# Tuning a minibinder against a DUF465 protein

The target is a bacterial DUF465 domain-containing protein.

Target sequence: MSAAEAQEVKNHLLASDPQFRTLAEQHHQLDDRLHQLIEKHYLSVTEQVEETNLKKKKLALKDQMESILREYARQHSRAS

Starting minibinder: SREEAEEGAAEIIDNFEDRLVRVYERVPQERVLADMRLAHKYDRALHRRAKEILRNVGDSAEALRQIEAIADEYIEKIEKEMLGQ

The two are predicted to dock like this:
């Protein structure tokens, strides 16, 4: 599936799938917090652990969203 | 355009951070703190060097090529140090 096709499916899912929207919102919130931590001159050990955990959670959300996207694409390929 | 280069750089860095997490999944738990500090060092260095390249390299495609090359170099160094490769 091309990048343009993947983006089109993603836009459709954002409009039509509440679960996908929730995952995207959570991903955005984690990304915002990560940017705040990256901009700090000094991070405590607790903040370094938080940064690492945020990266892990962000990737897990991205993997979940990709799983939904791939299943949608599979269903539409089969239904052609 | 400069906006497109900034977006491309952000995407390269995002992918680098995803690759970091994949490395963490392969590292023994007892090394977490040391590995976290090493990865943090490289992540901040990549952010800093990306900003410098975007400022100093006028051609967007060349800037992104350079940023991506640094990201690849850093992930290889991280893998070598954390996984003994």
């Amino acid at each position: 599936m091309s990048a343009a096709e993947a983006q089109e499916v993603k836009n459709h899912l954002l409009a039509s799938d509440p679960q996908f929207r929730t995952l995207a919102e959570q991903h955005h919130q984690l990304d915002d917090r990560l940017h705040q931590l990256i901009e700090k001159h000094y991070l405590s050990v607790t903040e370094q652990v938080e940064e690492t955990n945020l990266k892990k959670k962000k990737l897990a959300l991205k993997d979940q969203m990709e799983s939904i996207l791939r299943e949608y694409a599979r269903q539409h390929s089969r239904a052609s | 355009s400069r906006e497109e280069a900034e977006e491309g750089a952000a995407e390269i860095i995002d992918n680098f951070e995803d690759r970091l997490v994949r490395v963490y999944e392969r590292v023994p738990q007892e090394r977490v703190l040391a590995d976290m500090r090493l990865a943090h060092k490289y992540d901040r260095a990549l952010h800093r060097r990306a900003k410098e390249i975007l400022r100093n390299v006028g051609d967007s495609a060349e800037a992104l090529r350079q940023i991506e090359a640094i990201a690849d170099e850093y992930i290889e160094k991280i893998e070598k140090e954390m996984l003994g490769q």

All structures and binding outcomes here are computed predictions, not measurements.

## Mutant 1: H40K/D43W

The H40K/D43W mutant is predicted to be a far worse binder than the starting design, which stays. In the binder's second helix, Lys40 forms a salt bridge with target Glu51 but loses histidine's packing against target Leu43. Trp43 reaches target Ile38 at the cost of the salt bridge to target Lys55, and the binder shifts. Either trade could be responsible.

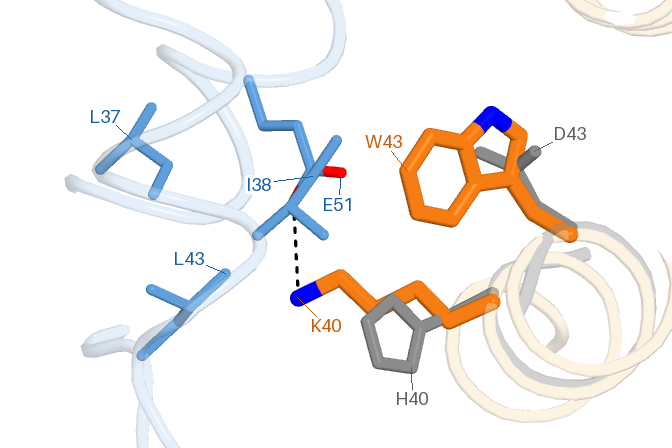
H40K/D43W, with the old binder laid onto the new pose, old side chains in gray, new ones in orange, and target Leu37, Ile38, Leu43 and Glu51 in blue. Dashes in these pictures mark polar contacts in a single prediction; the text follows the consensus of the predictions, so the two can differ.

## Mutant 2: D14M/E17H/D18H

With D14M/E17H/D18H, the modelled complex binds far less tightly than the starting design, so the mutant is dropped. In the first helix, binder Asp14 normally pairs with target Lys58 and Lys62, and binder Asp18 also pairs with Lys62. No reliable binding arrangement emerges, plausibly because this lysine-rich surface needs acidic partners.

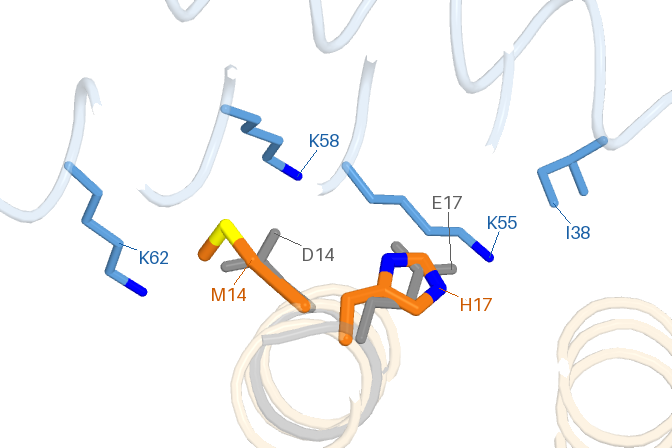
D14M/E17H laid onto the earlier pose, with target Ile38, Lys55, Lys58 and Lys62.

## Mutant 3: N15D/H40F

N15D/H40F outperforms the starting design in the prediction and becomes the best design so far. Binder Phe40 gives up the hydrogen bond to target Glu51 but rests against target Leu43, Gln48 and Glu51. Binder position 15 has no lasting contact before or after. Broader packing or the extra negative charge could explain the gain.

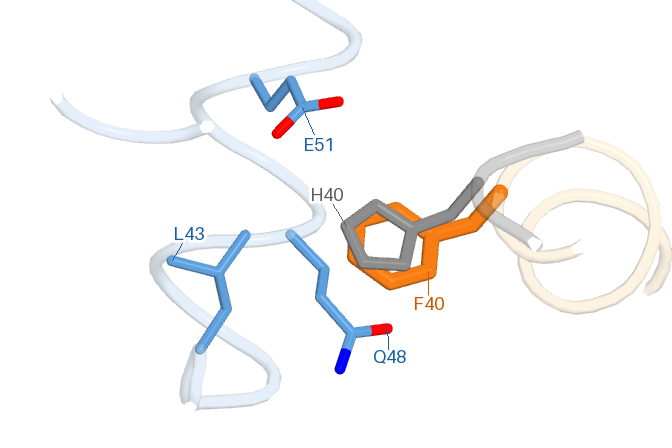
H40F beside target Leu43, Gln48 and Glu51.

## Mutant 4: F40H/K77E

Making F40H/K77E is expected to improve binding, and both replacements carry forward. The restored His40 hydrogen-bonds to target Glu51 again and also reaches target Ile38. The binder shifts, letting its Asp14 hydrogen-bond to target His27 and its Glu17 pair with target Lys58. Glu77, in the binder's third helix, has no steady partner, so any contribution from it is presumably indirect.

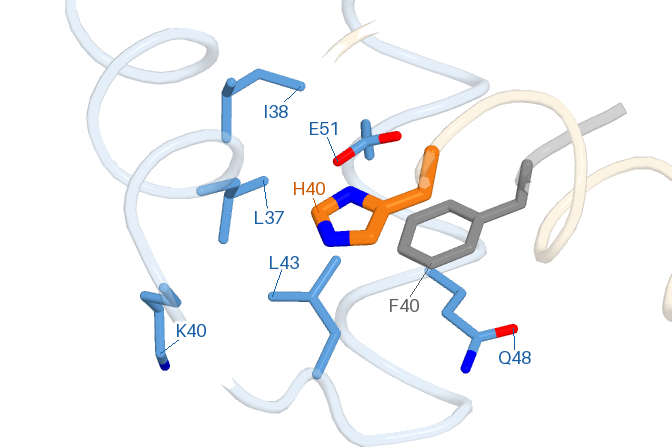
F40H with target residues including Ile38, Leu43, Gln48 and Glu51.

## Mutant 5: D15N/L20K/D43N

The D15N/L20K/D43N mutant is a far worse predicted binder than the best design so far and is discarded. Binder Asn15 gains a hydrogen bond to target Lys62, but Lys20 loses leucine's light touch on target Lys55. Neutral Asn43 lets go of both target Ile38 and Lys55, and the binder moves. Removing an acid and adding a base near that lysine may be the problem.

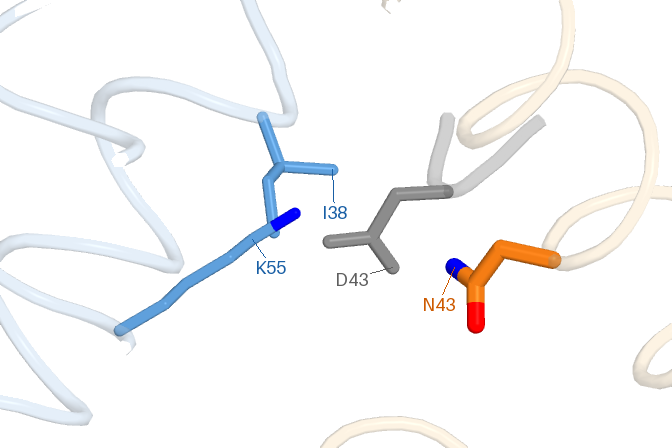
D43N beside target Ile38 and Lys55.

## Mutant 6: D35G/K41E/E79K

With D35G/K41E/E79K, the complex is computed to bind more tightly, making this the best design so far. None of these binder positions, in the second and third helices, steadily touches the target before or after. Elsewhere, binder Leu20 settles against target Lys55, and binder Asp43 no longer sits close to the like-charged target Glu51. Those adjustments may help, but direct contacts do not explain the gain.

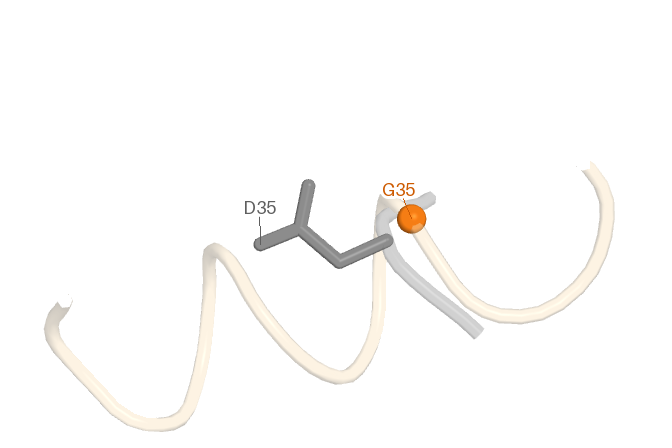
D35G, with no target residue near enough to draw.

## Mutant 7: D15N/M36L/D43H

D15N/M36L/D43H underperforms the best design so far by a wide predicted margin and is dropped. Binder position 15 stays out of contact, while Leu36 keeps target Gln48 and trades target Val49 for Thr52. His43 holds neither target Ile38 nor Lys55, and the pose changes. Losing the acid at binder position 43 is again a suspect.

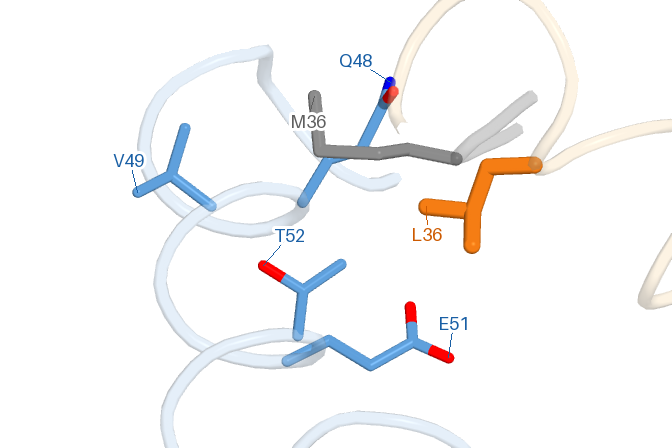
M36L among target Gln48, Val49, Glu51 and Thr52.

## Mutant 8: H40N/D43L/R44A

H40N/D43L/R44A is expected to compromise binding severely and is not kept. Binder His40, Asp43 and Arg44 normally gather around target Ile38, with the arginine also hydrogen-bonding to the backbone of target Ile38 and Glu39. None of the new side chains keeps a steady contact. The binder shifts, suggesting that this cluster anchors its second helix.

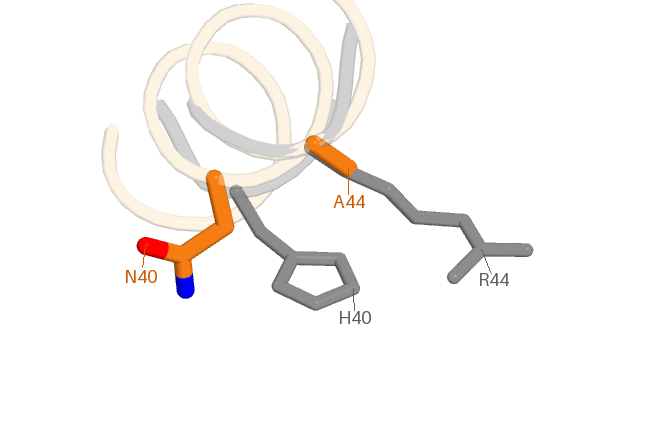
H40N/R44A, with the old binder laid onto the new pose and no target residue within drawing range.

## Mutant 9: D14E/D15H/Y24F

The D14E/D15H/Y24F mutant is predicted to bind about as well as the best design so far, which stays. Binder Glu14 preserves the links to target His27, Lys58 and Lys62, suggesting that a longer acid fits here. His15 makes no lasting contact, and Phe24 only grazes target Thr52, where tyrosine packs more closely.

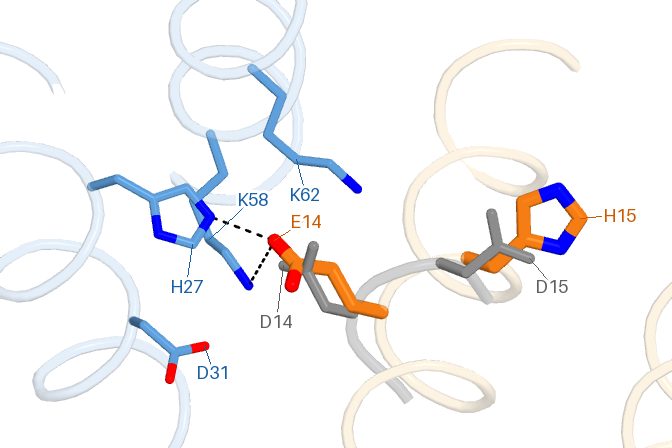
D14E/D15H with target His27, Asp31, Lys58 and Lys62.

## Mutant 10: Y24T/R44E

With Y24T/R44E, the modelled complex binds far less tightly, and the mutant is discarded. The smaller Thr24 loses tyrosine's packing against target Thr52. Glu44 loses arginine's hold on the target from Ile38 to His41, and the binder moves. A target helix ends there, and its backbone carbonyls probably favor a positive hydrogen-bond donor over an acid.

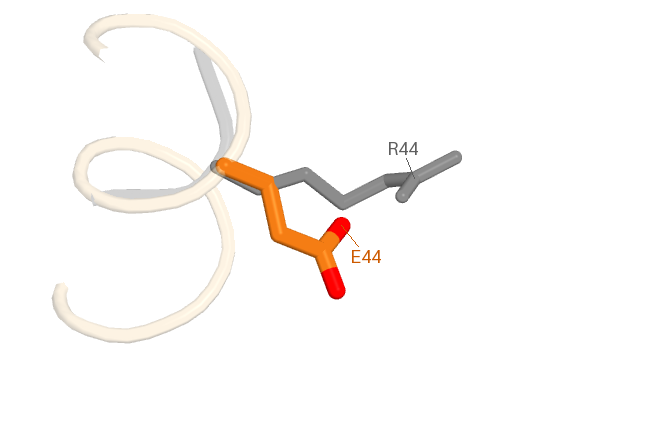
R44E, with the old binder laid onto the new pose and no target residue close enough to show.

## Mutant 11: E17A/V21D/D43E

E17A/V21D/D43E falls far short of the best design so far in the prediction and is dropped. The mutant cannot be placed reliably on the target, leaving only the old contacts as clues. Binder Val21 normally nestles among target Lys55, Lys56 and Leu59, where burying a charge is probably costly. Ala17 also removes an acidic partner of target Lys58.

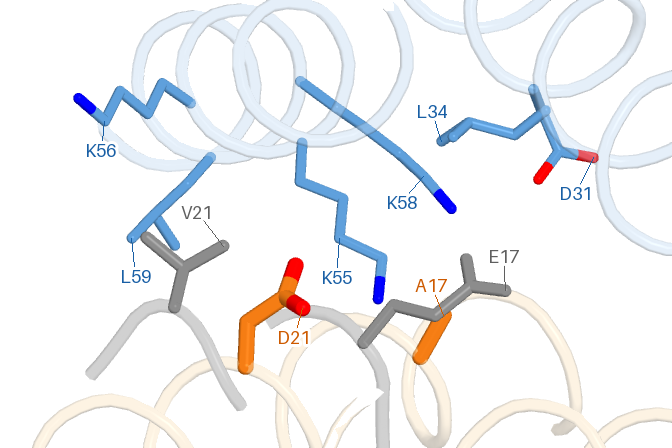
E17A/V21D with target residues including Lys55, Lys56, Lys58 and Leu59.

## Mutant 12: R37T/A39W

R37T/A39W is expected to weaken binding greatly, so neither replacement stays. Thr37 loses arginine's glancing contacts with target Tyr42, Leu43 and Gln48. Trp39 lies against target Thr52 and Lys55, while binder Tyr24 and Leu20 lose their packing on those same residues. The bulky ring may be displacing its neighbors.

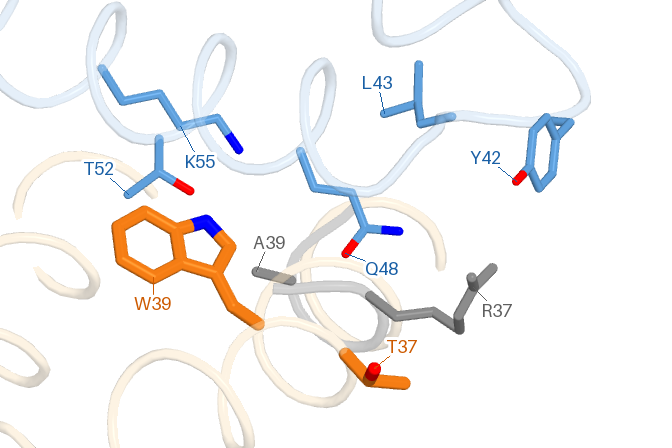
R37T/A39W with target Tyr42, Leu43, Gln48, Thr52 and Lys55.

## Mutant 13: Q29M/R37E/D43E

The Q29M/R37E/D43E mutant is a worse predicted binder than the best design so far and is set aside. Met29 gains packing against target Thr52, and Glu43 keeps target Ile38 and Lys55. However, the charge-reversed Glu37 brushes only target Gln48, and binder Arg22 loses target Leu59 and Asp63. Those losses may outweigh the new packing.

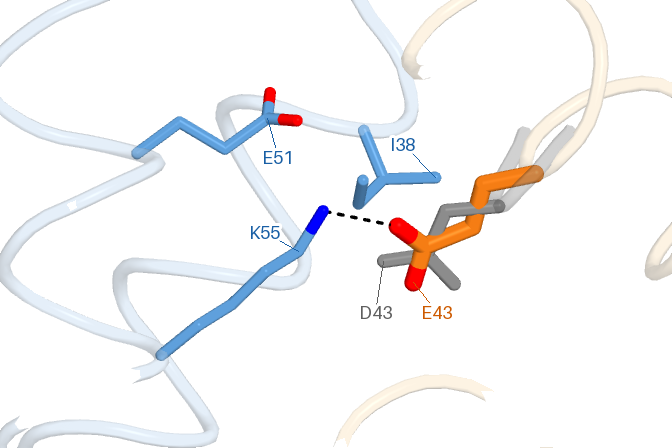
D43E beside target Ile38, Glu51 and Lys55.

## Mutant 14: D14E/D18Y/R44A

With D14E/D18Y/R44A, the complex is computed to bind less tightly, and the mutant is dropped. Tyr18 hydrogen-bonds to target His27 and lies across target Lys58, Leu59 and Lys62, but neither it nor Glu14 retains a salt bridge to that last lysine. Ala44 merely grazes target Ile38. Since D14E appears tolerated in mutant 9, the other replacements are likelier causes.

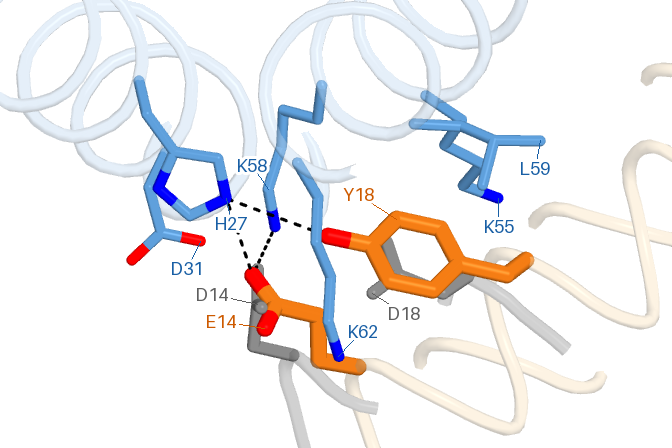
D14E/D18Y with target residues including His27, Lys58, Leu59 and Lys62.

## Mutant 15: V21K/H40F/H47N

V21K/H40F/H47N is predicted to underperform the best design so far by a large margin and is discarded. No dependable pose emerges. Lys21 puts a positive charge where valine sits against target Lys55 and Lys56, and Asn47 removes a ring that rests on target Ile38. Binder Phe40 is accommodated in mutant 3, so suspicion falls mainly on the other two.

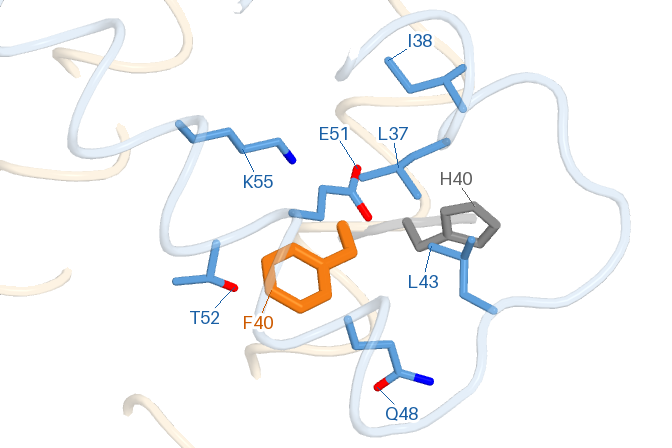
H40F with target residues including Ile38, Leu43, Gln48 and Glu51.

## Mutant 16: M36L/R37T

Making M36L/R37T is expected to impair binding sharply, so the best design so far stands. Leu36 keeps target Gln48 and Val49 and adds Thr52, while Thr37 hydrogen-bonds to target Gln48. Binder His40 slips off target Ile38 and binder Leu20 off target Lys55, but the contacts do not readily explain so large a drop.

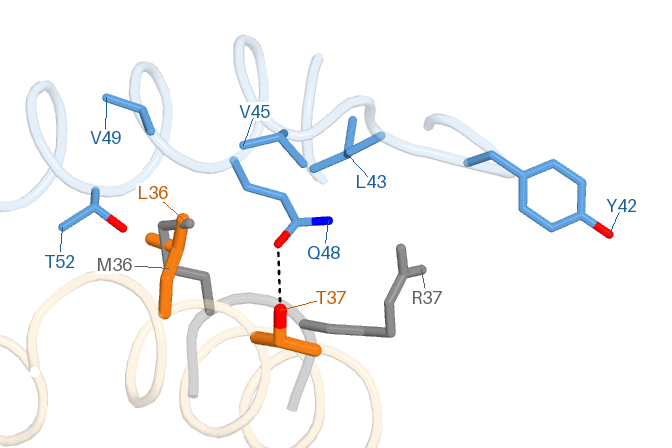
M36L/R37T with target residues including Leu43, Gln48, Val49 and Thr52.

## Mutant 17: D14M/R22I

The D14M/R22I mutant is modelled as a far worse binder and is not kept. Met14 touches target His27 but cannot form aspartate's salt bridges to target Lys58 and Lys62. Ile22 loses arginine's packing against target Leu59 and its salt bridge to target Asp63. Hydrophobic side chains seem poor substitutes along this charged stretch.

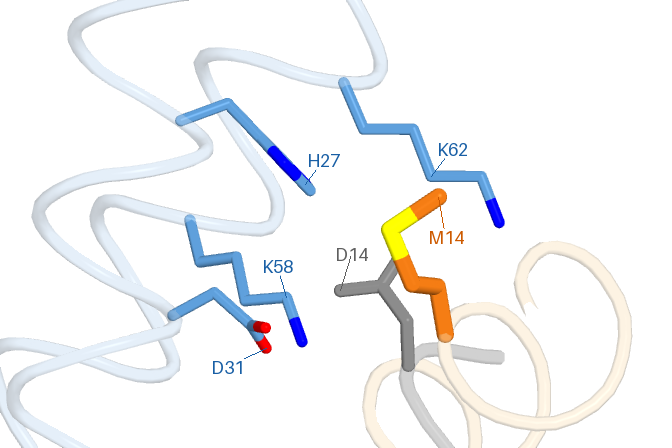
D14M with target His27, Asp31, Lys58 and Lys62.

## Mutant 18: Q29Y/A39M/R44P

With Q29Y/A39M/R44P, the complex is predicted to bind far less tightly, and the mutant is dropped. Its placement is too uncertain to read contacts from. Proline cannot supply arginine's hydrogen bonds to the target backbone and may distort the binder's second helix. Tyr29 and Met39 also add bulk where the old side chains just skim target Lys56 and Lys55.

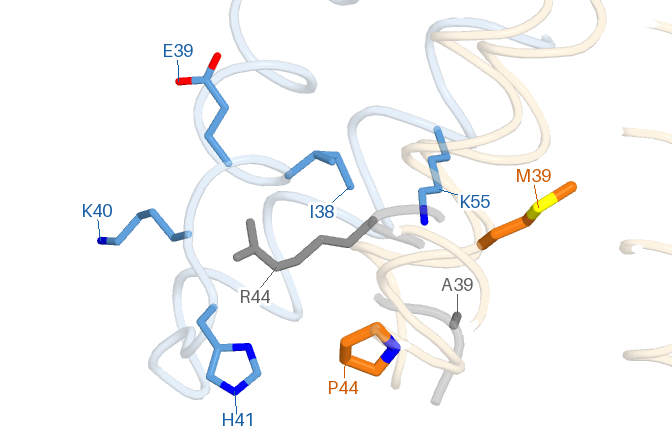
A39M/R44P laid onto the earlier pose, with target Ile38, Glu39, Lys40, His41 and Lys55.

## What this target wants

The best design overall is mutant 6, with a confidently modelled interface and far better predicted binding than the start. It carries N15D/D35G/K41E/K77E/E79K, with binder position 40 back at histidine. None of these replacements steadily touches the target, so their benefit is presumably indirect.

Final sequence: SREEAEEGAAEIIDDFEDRLVRVYERVPQERVLAGMRLAHEYDRALHRRAKEILRNVGDSAEALRQIEAIADEYIEEIKKEMLGQ

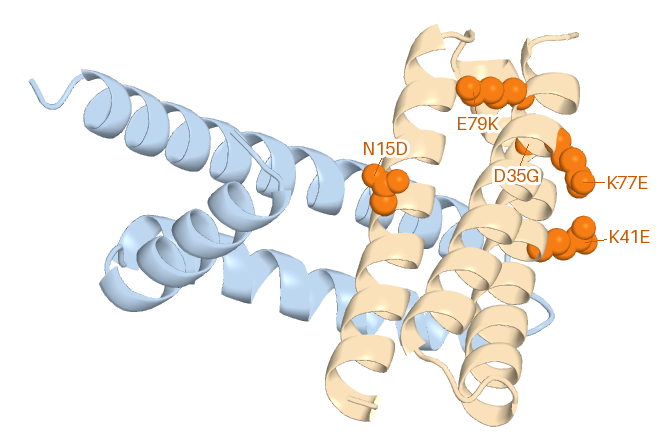
The final complex, with the target in pale blue, the binder in pale orange and side chains that differ from the start as orange spheres.

Every mutant combines replacements, so lessons about single positions are inferences. On the binder's first helix, the predictions favor acids at 14, 17 and 18 facing target Lys58 and Lys62, with aspartate or glutamate tolerated at 14. They also favor hydrophobic Leu20 and Val21 against target Lys55, and Arg22 opposite target Asp63.

On the second helix, they favor His40, Asp43, Arg44 and His47 around target Ile38. Binder position 40 suits a ring, 43 an acid that pairs with target Lys55, and 44 a long hydrogen-bond donor that reaches the target backbone. Binder Met36 and Arg37 also look worth keeping, despite the arginine's faint contacts.

The predictions argue against a charge at binder position 21, bulk at 39, and replacing Asp43 or Arg44. Across these mutants, extra packing repeatedly fails to make up for lost salt bridges to the target's lysines.